# Designing an antibody Fv against a fungal NAD(P)-binding protein

A tyrosine on a β-strand marks the site considered here, with hydrophobic side chains nearby and charged residues to one side. The target is an NAD(P)-binding protein from Agaricomycetes, possibly just one domain of it, and the binder is an antibody Fv. All structures are models, and every effect on binding is predicted by scoring them rather than measured.

Target sequence: MASPNLAIPSLFNVKGKIVLVTGGSSGIGKMIAGGFAQNGAKVYIASRKESQLKEAVAELSKDATGSVHYIVANVGVSTFL

Starting Fv: VH: QVQLVQSGAEVKKPGSSVKVSCKASGGTYPINVYSWVRQAPGQGLEWMGWILSVFGIPNYAQKFQGRVIITADESSNTAYMELNSLKSEDTAVYYCAKAMNPGDDESINLFSIALGIWGQGTMVTVSS VL: DIVLTQTPLSLPVSLGDQASISCRSSQSVLDDDGDTYVHWYLQKPGQSPKLLIYKTSERASGVPDRFSGSGSGTDFTLKISRVEAEDLGVYFCSQVSSDTNITFGAGTKLELK

Predicted starting complex, target first:
């Protein structure tokens, strides 16, 4: 099943940027991570549950033009550039 | 295949500071965690802190909070440990060690860090 | 903070003996999946420590199968089925707290009788 197309117009170019999305294994965080990954960013998602992170990385990587990696950690909700 | 090479031995006076470097070579992973561990002569291992280098996020042992600064330069694959206000009991070999990235190299679990690769150690002597 | 108690502190052996080293944690540190982990390191004389066993029972690359790790909760054990000369040195266990702090045991010196 293909991920939704979350391409960002050129005005907000994130290609090559390093992005950390806390809570990015589900919900709105996962959609945000997908958007950055589909637009060429190196995306890192972080949450407490490794099984959820593995699943999300596998899914988000299918349509990524950048890359997706995970960190198991205690995290709050935030996005870094 | 990754190797960690540390800066050379140092002799310091009490009250001064030391900064030890740790350069990773032979390839790196997308996520790297470097720990600093020291060993006083004839003693065991004492963890000082780690750094998640891609984001420059450190975590310090409470004993060293306020005296230690751990940093990383991602462009040169180098981590640093600076210890301030040195005392004679800080005389030790200081090791850097890189967390193991088991499996696919795309991840790390900060709740189960295992130190898979160790530098050669840096002797720091604090003499009065 | 976690305290890891290793016993014995010194373990004299003859080559070919079985050796057993204990690591006891002051508290049960569970990850979100309910697992607890201890890692084991060997420091040979004059050398840096080397990872021997990770996640309680997994041998690091190049570690002979005479080394085995086991345990759960607060009690963990490293066993060597037949001690060889290259196994002599100091063994350290370690554990990671819920604050991601690393703690080491005091070490067990494996030495010849």
């Amino acid at each position: 099943m293909a991920s939704p197309n979350l391409a960002i117009p050129s005005l907000f170019n994130v290609k090559g940027k390093i992005v950390l999305v806390t809570g990015g294994s589900s919900g709105i965080g996962k959609m945000i991570a997908g958007g950055f990954a589909q637009n060429g960013a190196k995306v890192y998602i972080a949450s407490r549950k490794e099984s959820q992170l593995k699943e999300a990385v596998a899914e988000l990587s299918k349509d990524a033009t950048g890359s997706v990696h995970y960190i198991v950690a205690n995290v709050g909700v935030s996005t870094f550039l | 295949q990754v190797q960690l090479v540390q800066s050379g031995a140092e002799v310091k006076k009490p009250g001064s500071s030391v900064k030890v470097s740790c350069k990773a070579s032979g390839g790196t992973y997308p996520i790297n965690v470097y720990s600093w561990v020291r060993q006083a002569p004839g003693q065991g291992l004492e963890w000082m802190g780690w750094i998640l280098s891609v984001f420059g996020i450190p975590n310090y042992a409470q004993k060293f909070q306020g005296r230690v600064i751990i940093t990383a330069d991602e462009s040169s694959n180098t981590a640093y440990m600076e210890l301030n206000s040195l005392k004679s009991e800080d005389t030790a070999v200081y090791y850097c060690a890189k967390a193991m990235n088991p499996g696919d190299d795309e991840s790390i679990n900060l709740f189960s860090i295992a130190l898979g690769i160790w530098g050669q150690g840096t002797m720091v002597t604090v003499s009065s | 903070d976690i305290v890891l108690t290793q016993t014995p502190l010194s373990l004299p052996v003859s080559l070919g003996d079985q050796a057993s080293i204990s690591c006891r944690s002051s508290q049960s540190v569970l990850d979100d999946d309910g697992d607890t982990y201890v890692h084991w390191y060997l420091q040979k004389p004059g050398q840096s420590p080397k990872l021997l066993i990770y996640k309680t029972s997994e041998r690091a690359s190049g570690v002979p199968d005479r080394f085995s790790g086991s345990g759960s909760g607060t009690d963990f054990t490293l066993k060597i089925s037949r001690v060889e000369a290259e196994d002599l040195g100091v063994y350290f266990c370690s554990q990671v707290s819920s604050d991601t702090n690393i703690t080491f045991g005091a070490g067990t010196k494996l030495e010849l009788k």

Residues are numbered sequentially along each chain, not by an antibody numbering scheme. Binder residues are labelled heavy or light.

In the starting model, heavy I108 and L110 of CDR-H3 make backbone hydrogen bonds with the target strand that carries Y70, I71 and V72. Heavy V54 and F55 of CDR-H2 cover a hydrophobic patch formed by target I18, L20 and Y44, while light D32 forms a salt bridge with target R48. Each mutant is made from, and compared with, the working design, meaning the best one so far.

1. Heavy N109M, in CDR-H3, is predicted to be severely damaging. The asparagine hydrogen-bonds to target E50 and rests against target V72. Methionine cannot donate that bond, which may explain the loss, but the mutant has no reliable modelled pose from which to read new contacts.

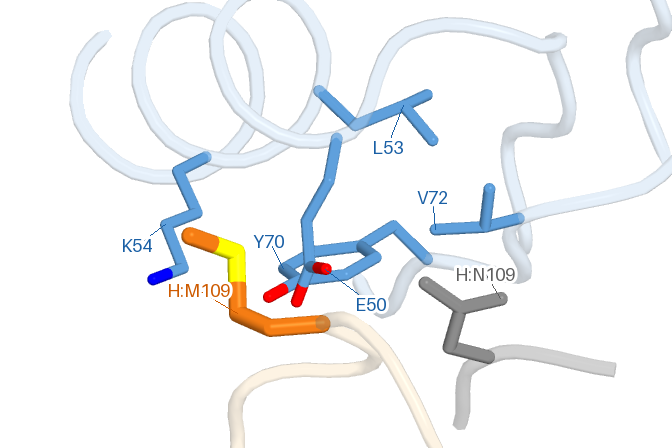
Heavy N109M overlaid on the earlier design's pose, with the old side chain gray, the new one orange, and target E50, L53, K54, Y70 and V72 blue. Dashes in these pictures mark polar contacts in a single prediction; the text counts only contacts that most of the models share.

2. With heavy N109D, computed binding goes down. Aspartate has nearly the shape of asparagine and still touches target V72, but it sets a negative charge beside target E50. A hydrogen bond has apparently been exchanged for a repulsion.

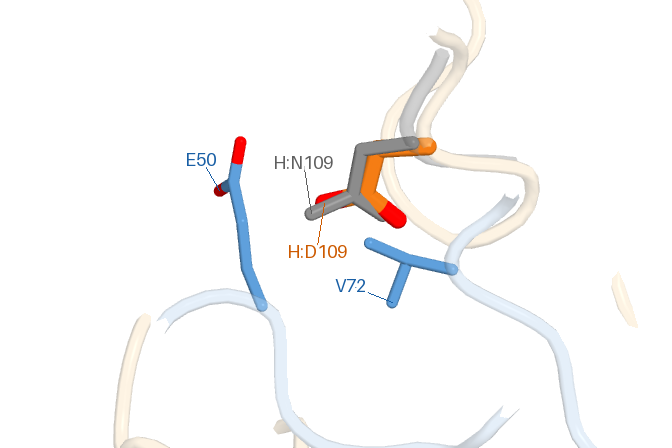
Heavy N109D beside target E50 and V72.

3. Light D33E, in CDR-L1, is predicted to be advantageous. The substitution keeps the charge and lengthens the side chain by one methylene group. Neither residue makes a steady contact with the target, so the contacts do not explain the gain. This mutant becomes the working design.

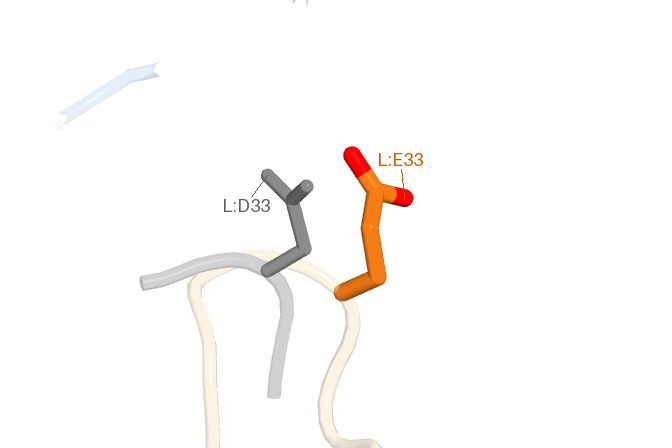
Light D33E, with no target residue near enough to be drawn.

4. Heavy N109D is now made on the background containing light E33, and predicted affinity falls sharply. Again the contact with target V72 survives, while the hydrogen bond to target E50 gives way to a pairing of like charges. Both backgrounds thus suggest that this position needs a hydrogen-bond donor.

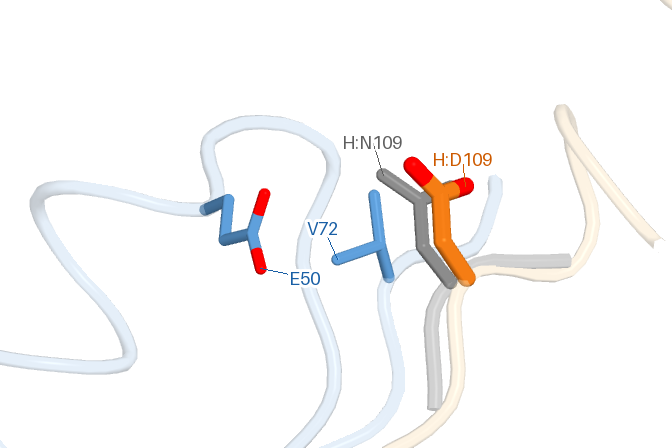
Heavy N109D on the light E33 background, with target E50 and V72.

5. Heavy S107W, in CDR-H3, is predicted to destabilize the complex greatly. The serine lies against target Y70 and hydrogen-bonds to it. With tryptophan, the model cannot place the Fv with confidence. The large indole may simply not fit so near the paired backbones.

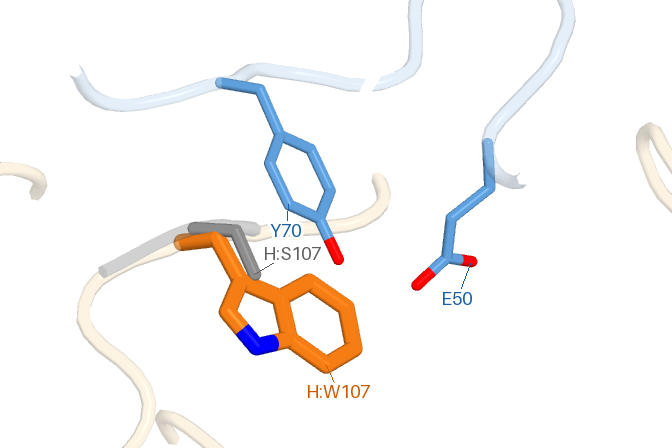
Heavy S107W with target E50 and Y70.

6. Heavy F111V, further along CDR-H3, is expected to hurt. The phenyl ring spans target V72, A73 and N74, whereas valine reaches only A73. Heavy L110 gains contact with target A73 and light S98 gains a backbone hydrogen bond to target N74, but heavy N109 loses its bond to target E50. The shorter side chain seems to cover too little of this surface.

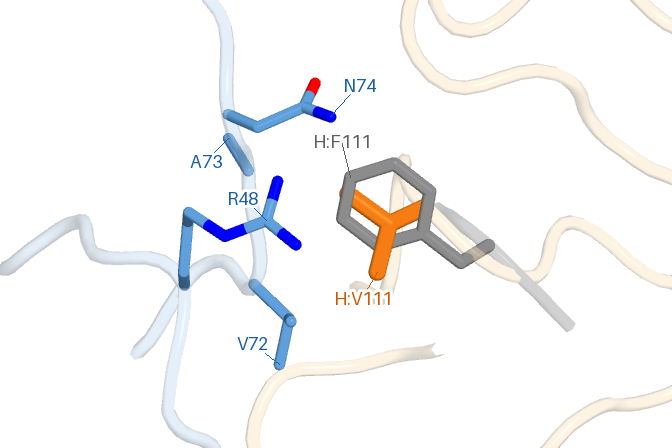
Heavy F111V with target R48, V72, A73 and N74.

7. Computed binding goes down steeply with heavy S107L. Leucine lacks the hydroxyl of the serine that hydrogen-bonds to target Y70, and no dependable pose emerges. Since leucine is much smaller than tryptophan, even moderate bulk may be too much here.

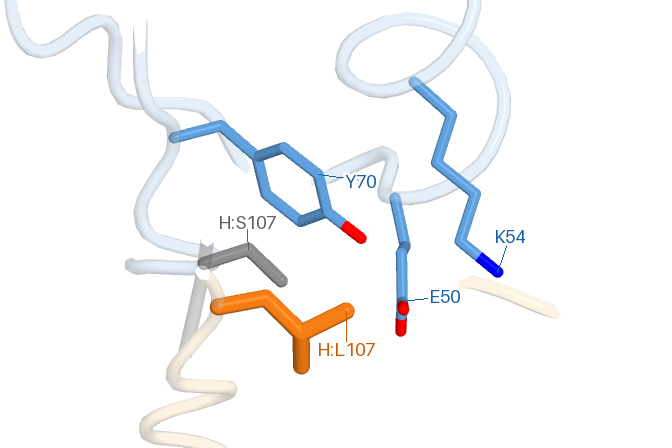
Heavy S107L with target E50, K54 and Y70.

8. For heavy S107Y, predicted affinity falls. Tyrosine still lies against target Y70 but loses the hydrogen bond, presumably because its hydroxyl sits at the far end of a ring. Elsewhere, light D32 gains a hydrogen bond to the backbone of target E50, while also approaching that residue's negative charge.

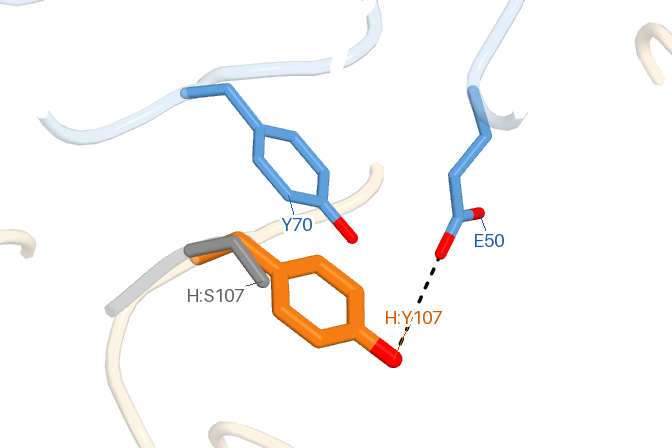
Heavy S107Y with target E50 and Y70.

9. Heavy E106G, in CDR-H3, is predicted to stabilize the complex. The glutamate makes a backbone-to-backbone hydrogen bond with target Y70, and the glycine has no steady target contact. However, heavy D105 gains a backbone hydrogen bond to target H69, and light D32 gains bonds involving the backbone at target K49 and E50. Glycine's flexibility may let the loop settle better, or removing a negative charge may matter. The substitution joins light D33E in the working design.

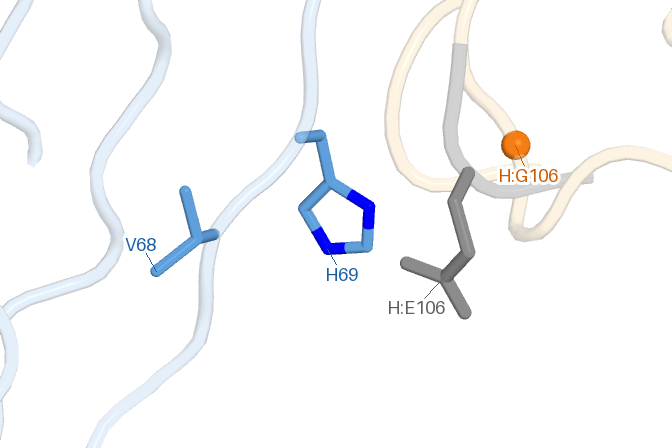
Heavy E106G with target V68 and H69.

10. With light T100H, in CDR-L3, computed binding goes up. Threonine only grazes target F80, while histidine lies against target A73 and N74 and hydrogen-bonds to the backbone of N74. New contacts also appear on the heavy chain: heavy L52 meets target F80, heavy I57 meets target T79, and heavy N59 hydrogen-bonds to T79. The polar ring probably suits a loop that offers both surface to cover and backbone to bond with. This substitution is also carried forward.

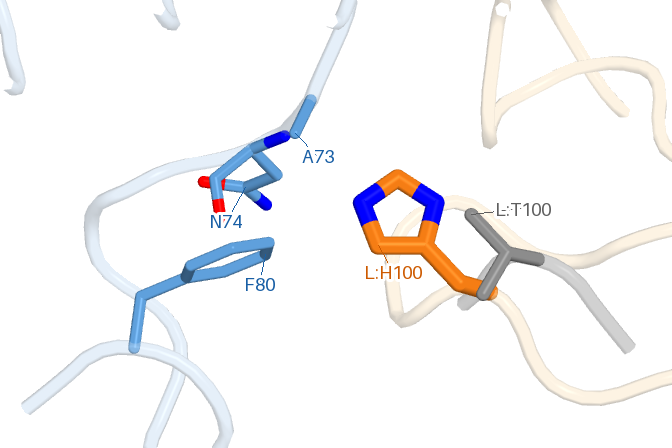
Light T100H with target A73, N74 and F80.

11. Heavy F111Y is predicted to be tolerated, with binding essentially unchanged. In the working design, the phenylalanine touches target R48 as well as V72, A73 and N74. Tyrosine keeps the last three and trades the R48 contact for a hydrogen bond to the backbone of N74. Either aromatic ring appears to serve, and phenylalanine stays.

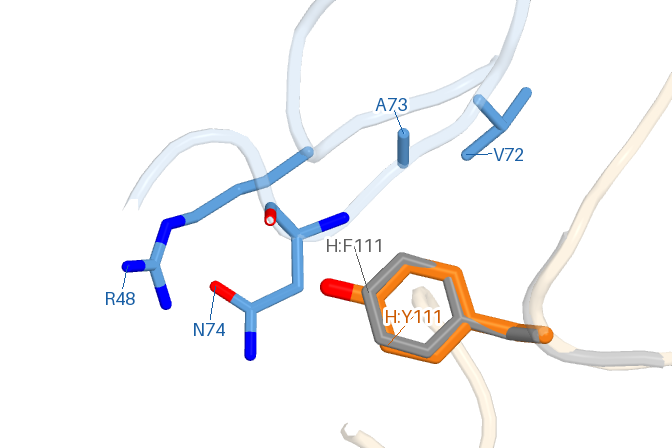
Heavy F111Y with target R48, V72, A73 and N74.

12. Heavy S107K is expected to hurt. Lysine keeps contact with target Y70 but loses the serine's hydrogen bond to its backbone. Further bonds disappear between heavy D105 and target H69, heavy I108 and target Y70, and heavy N109 and target E50, and light E33 comes near the like charge of E50. Aromatic, aliphatic and basic replacements all lower predicted binding, which suggests that serine's small size and close-held hydroxyl keep the loop seated.

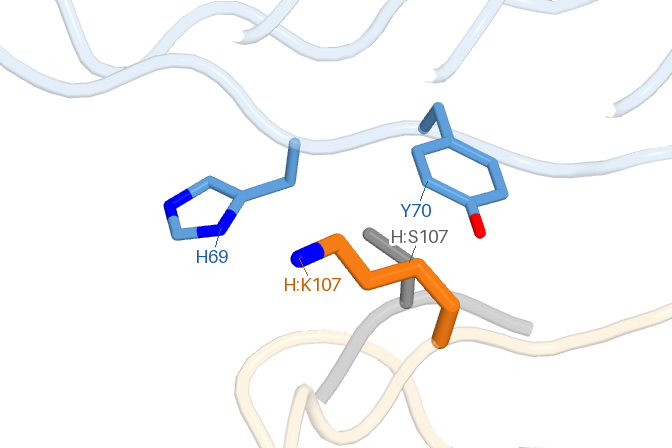
Heavy S107K with target H69 and Y70.

13. Predicted affinity falls with heavy F111S. Serine loses the ring's contact with target R48 and only brushes V72, A73 and N74. Heavy L52 parts from target F80, and light D32 shifts from target E50 and V72 toward K49. As with valine, a small side chain seems unable to fill the ring's place.

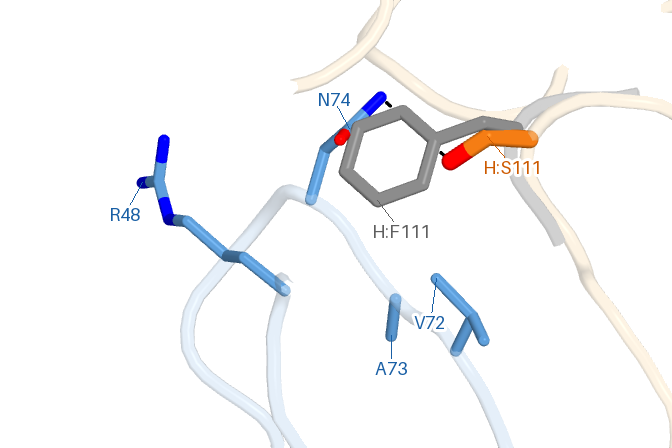
Heavy F111S with target R48, V72, A73 and N74.

14. Heavy L52I, in CDR-H2, leaves computed binding about level. Both isomers rest against target F80, so the branching of the side chain seems to matter little. Heavy W50 picks up target T79, heavy F55 picks up target I71, and heavy S107 alters its hydrogen bond to target Y70, with no net predicted benefit. Leucine is retained.

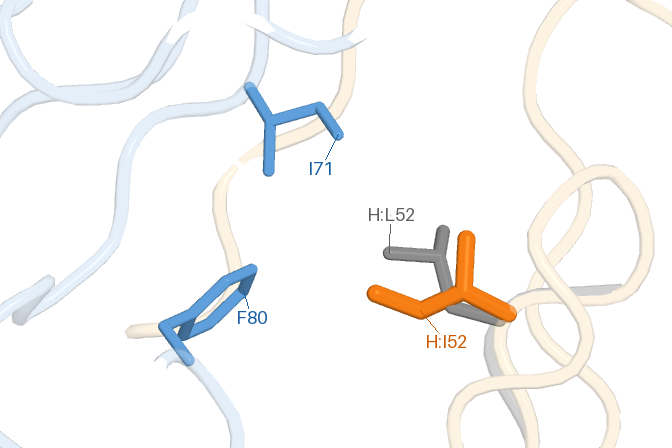
Heavy L52I with target I71 and F80.

15. Heavy N59F, also in CDR-H2, is predicted to be damaging. The asparagine hydrogen-bonds to target T79, whereas phenylalanine makes nonpolar contact with T79 and F80. The added contact apparently does not make up for the lost polar partner.

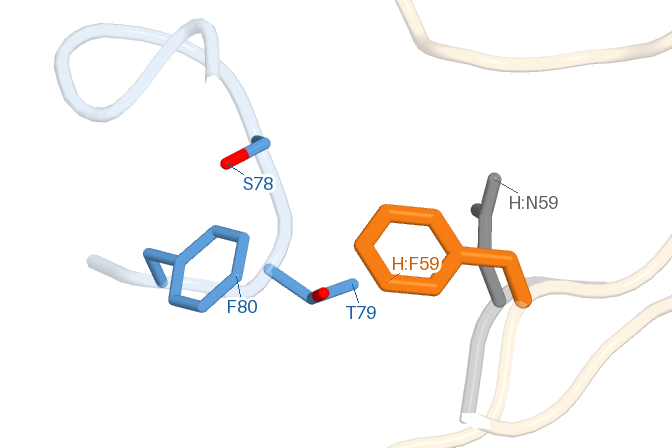
Heavy N59F with target S78, T79 and F80.

16. Heavy F55Y, in CDR-H2, is predicted to destabilize the complex severely. Phenylalanine nestles among target I18, L20 and Y44, but tyrosine touches only L20. Heavy N59 also loses its bond to target T79, and heavy L110 its contact with target F80. The hydrophobic patch probably cannot accommodate the hydroxyl. The same substitution is tolerated at heavy 111, where it brings a new hydrogen bond.

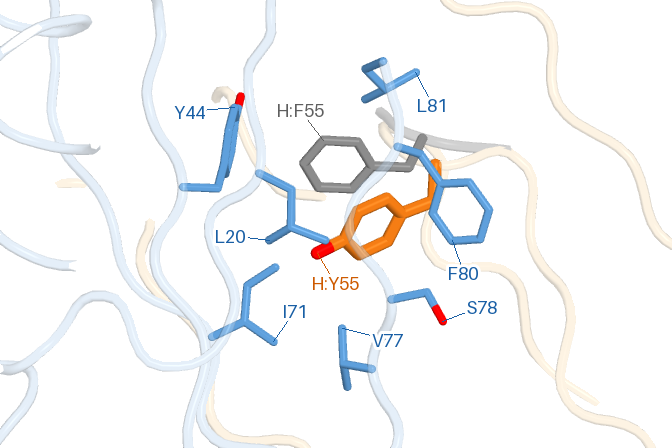
Heavy F55Y with target L20, Y44, I71, V77, S78, F80 and L81.

The best design overall combines light D33E, heavy E106G and light T100H. Its predicted binding is far better than that of the starting Fv, and its interface is modelled with confidence.

Final Fv: VH: QVQLVQSGAEVKKPGSSVKVSCKASGGTYPINVYSWVRQAPGQGLEWMGWILSVFGIPNYAQKFQGRVIITADESSNTAYMELNSLKSEDTAVYYCAKAMNPGDDGSINLFSIALGIWGQGTMVTVSS VL: DIVLTQTPLSLPVSLGDQASISCRSSQSVLDDEGDTYVHWYLQKPGQSPKLLIYKTSERASGVPDRFSGSGSGTDFTLKISRVEAEDLGVYFCSQVSSDHNITFGAGTKLELK

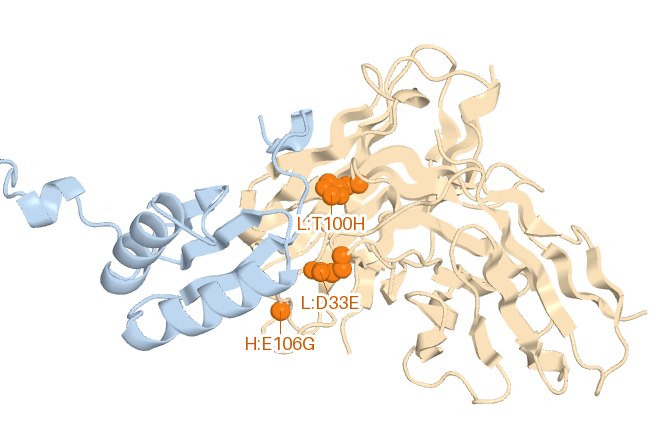
The whole final complex, with the target pale blue, the binder pale orange and the side chains that differ from the start as orange spheres.

Against this target, the predictions favor a CDR-H3 that pairs with the backbone of target Y70 and V72 through heavy I108 and L110. Around that pairing they favor glycine at heavy 106, a small serine at heavy 107, a neutral hydrogen-bond donor at heavy 109 facing target E50, and an aromatic ring at heavy 111 over target V72 to N74.

Beyond that loop, they favor phenylalanine at heavy 55 on the target's hydrophobic patch, leucine or isoleucine at heavy 52 against target F80, asparagine at heavy 59 for target T79, and histidine at light 100 beside target N74. Glutamate is preferred at light 33, for no evident reason in the contacts. The changes to avoid, by these predictions, are bulk at heavy 107, an acidic or nonpolar residue at heavy 109, a small side chain at heavy 111, a nonpolar ring at heavy 59 and a hydroxyl on the ring at heavy 55.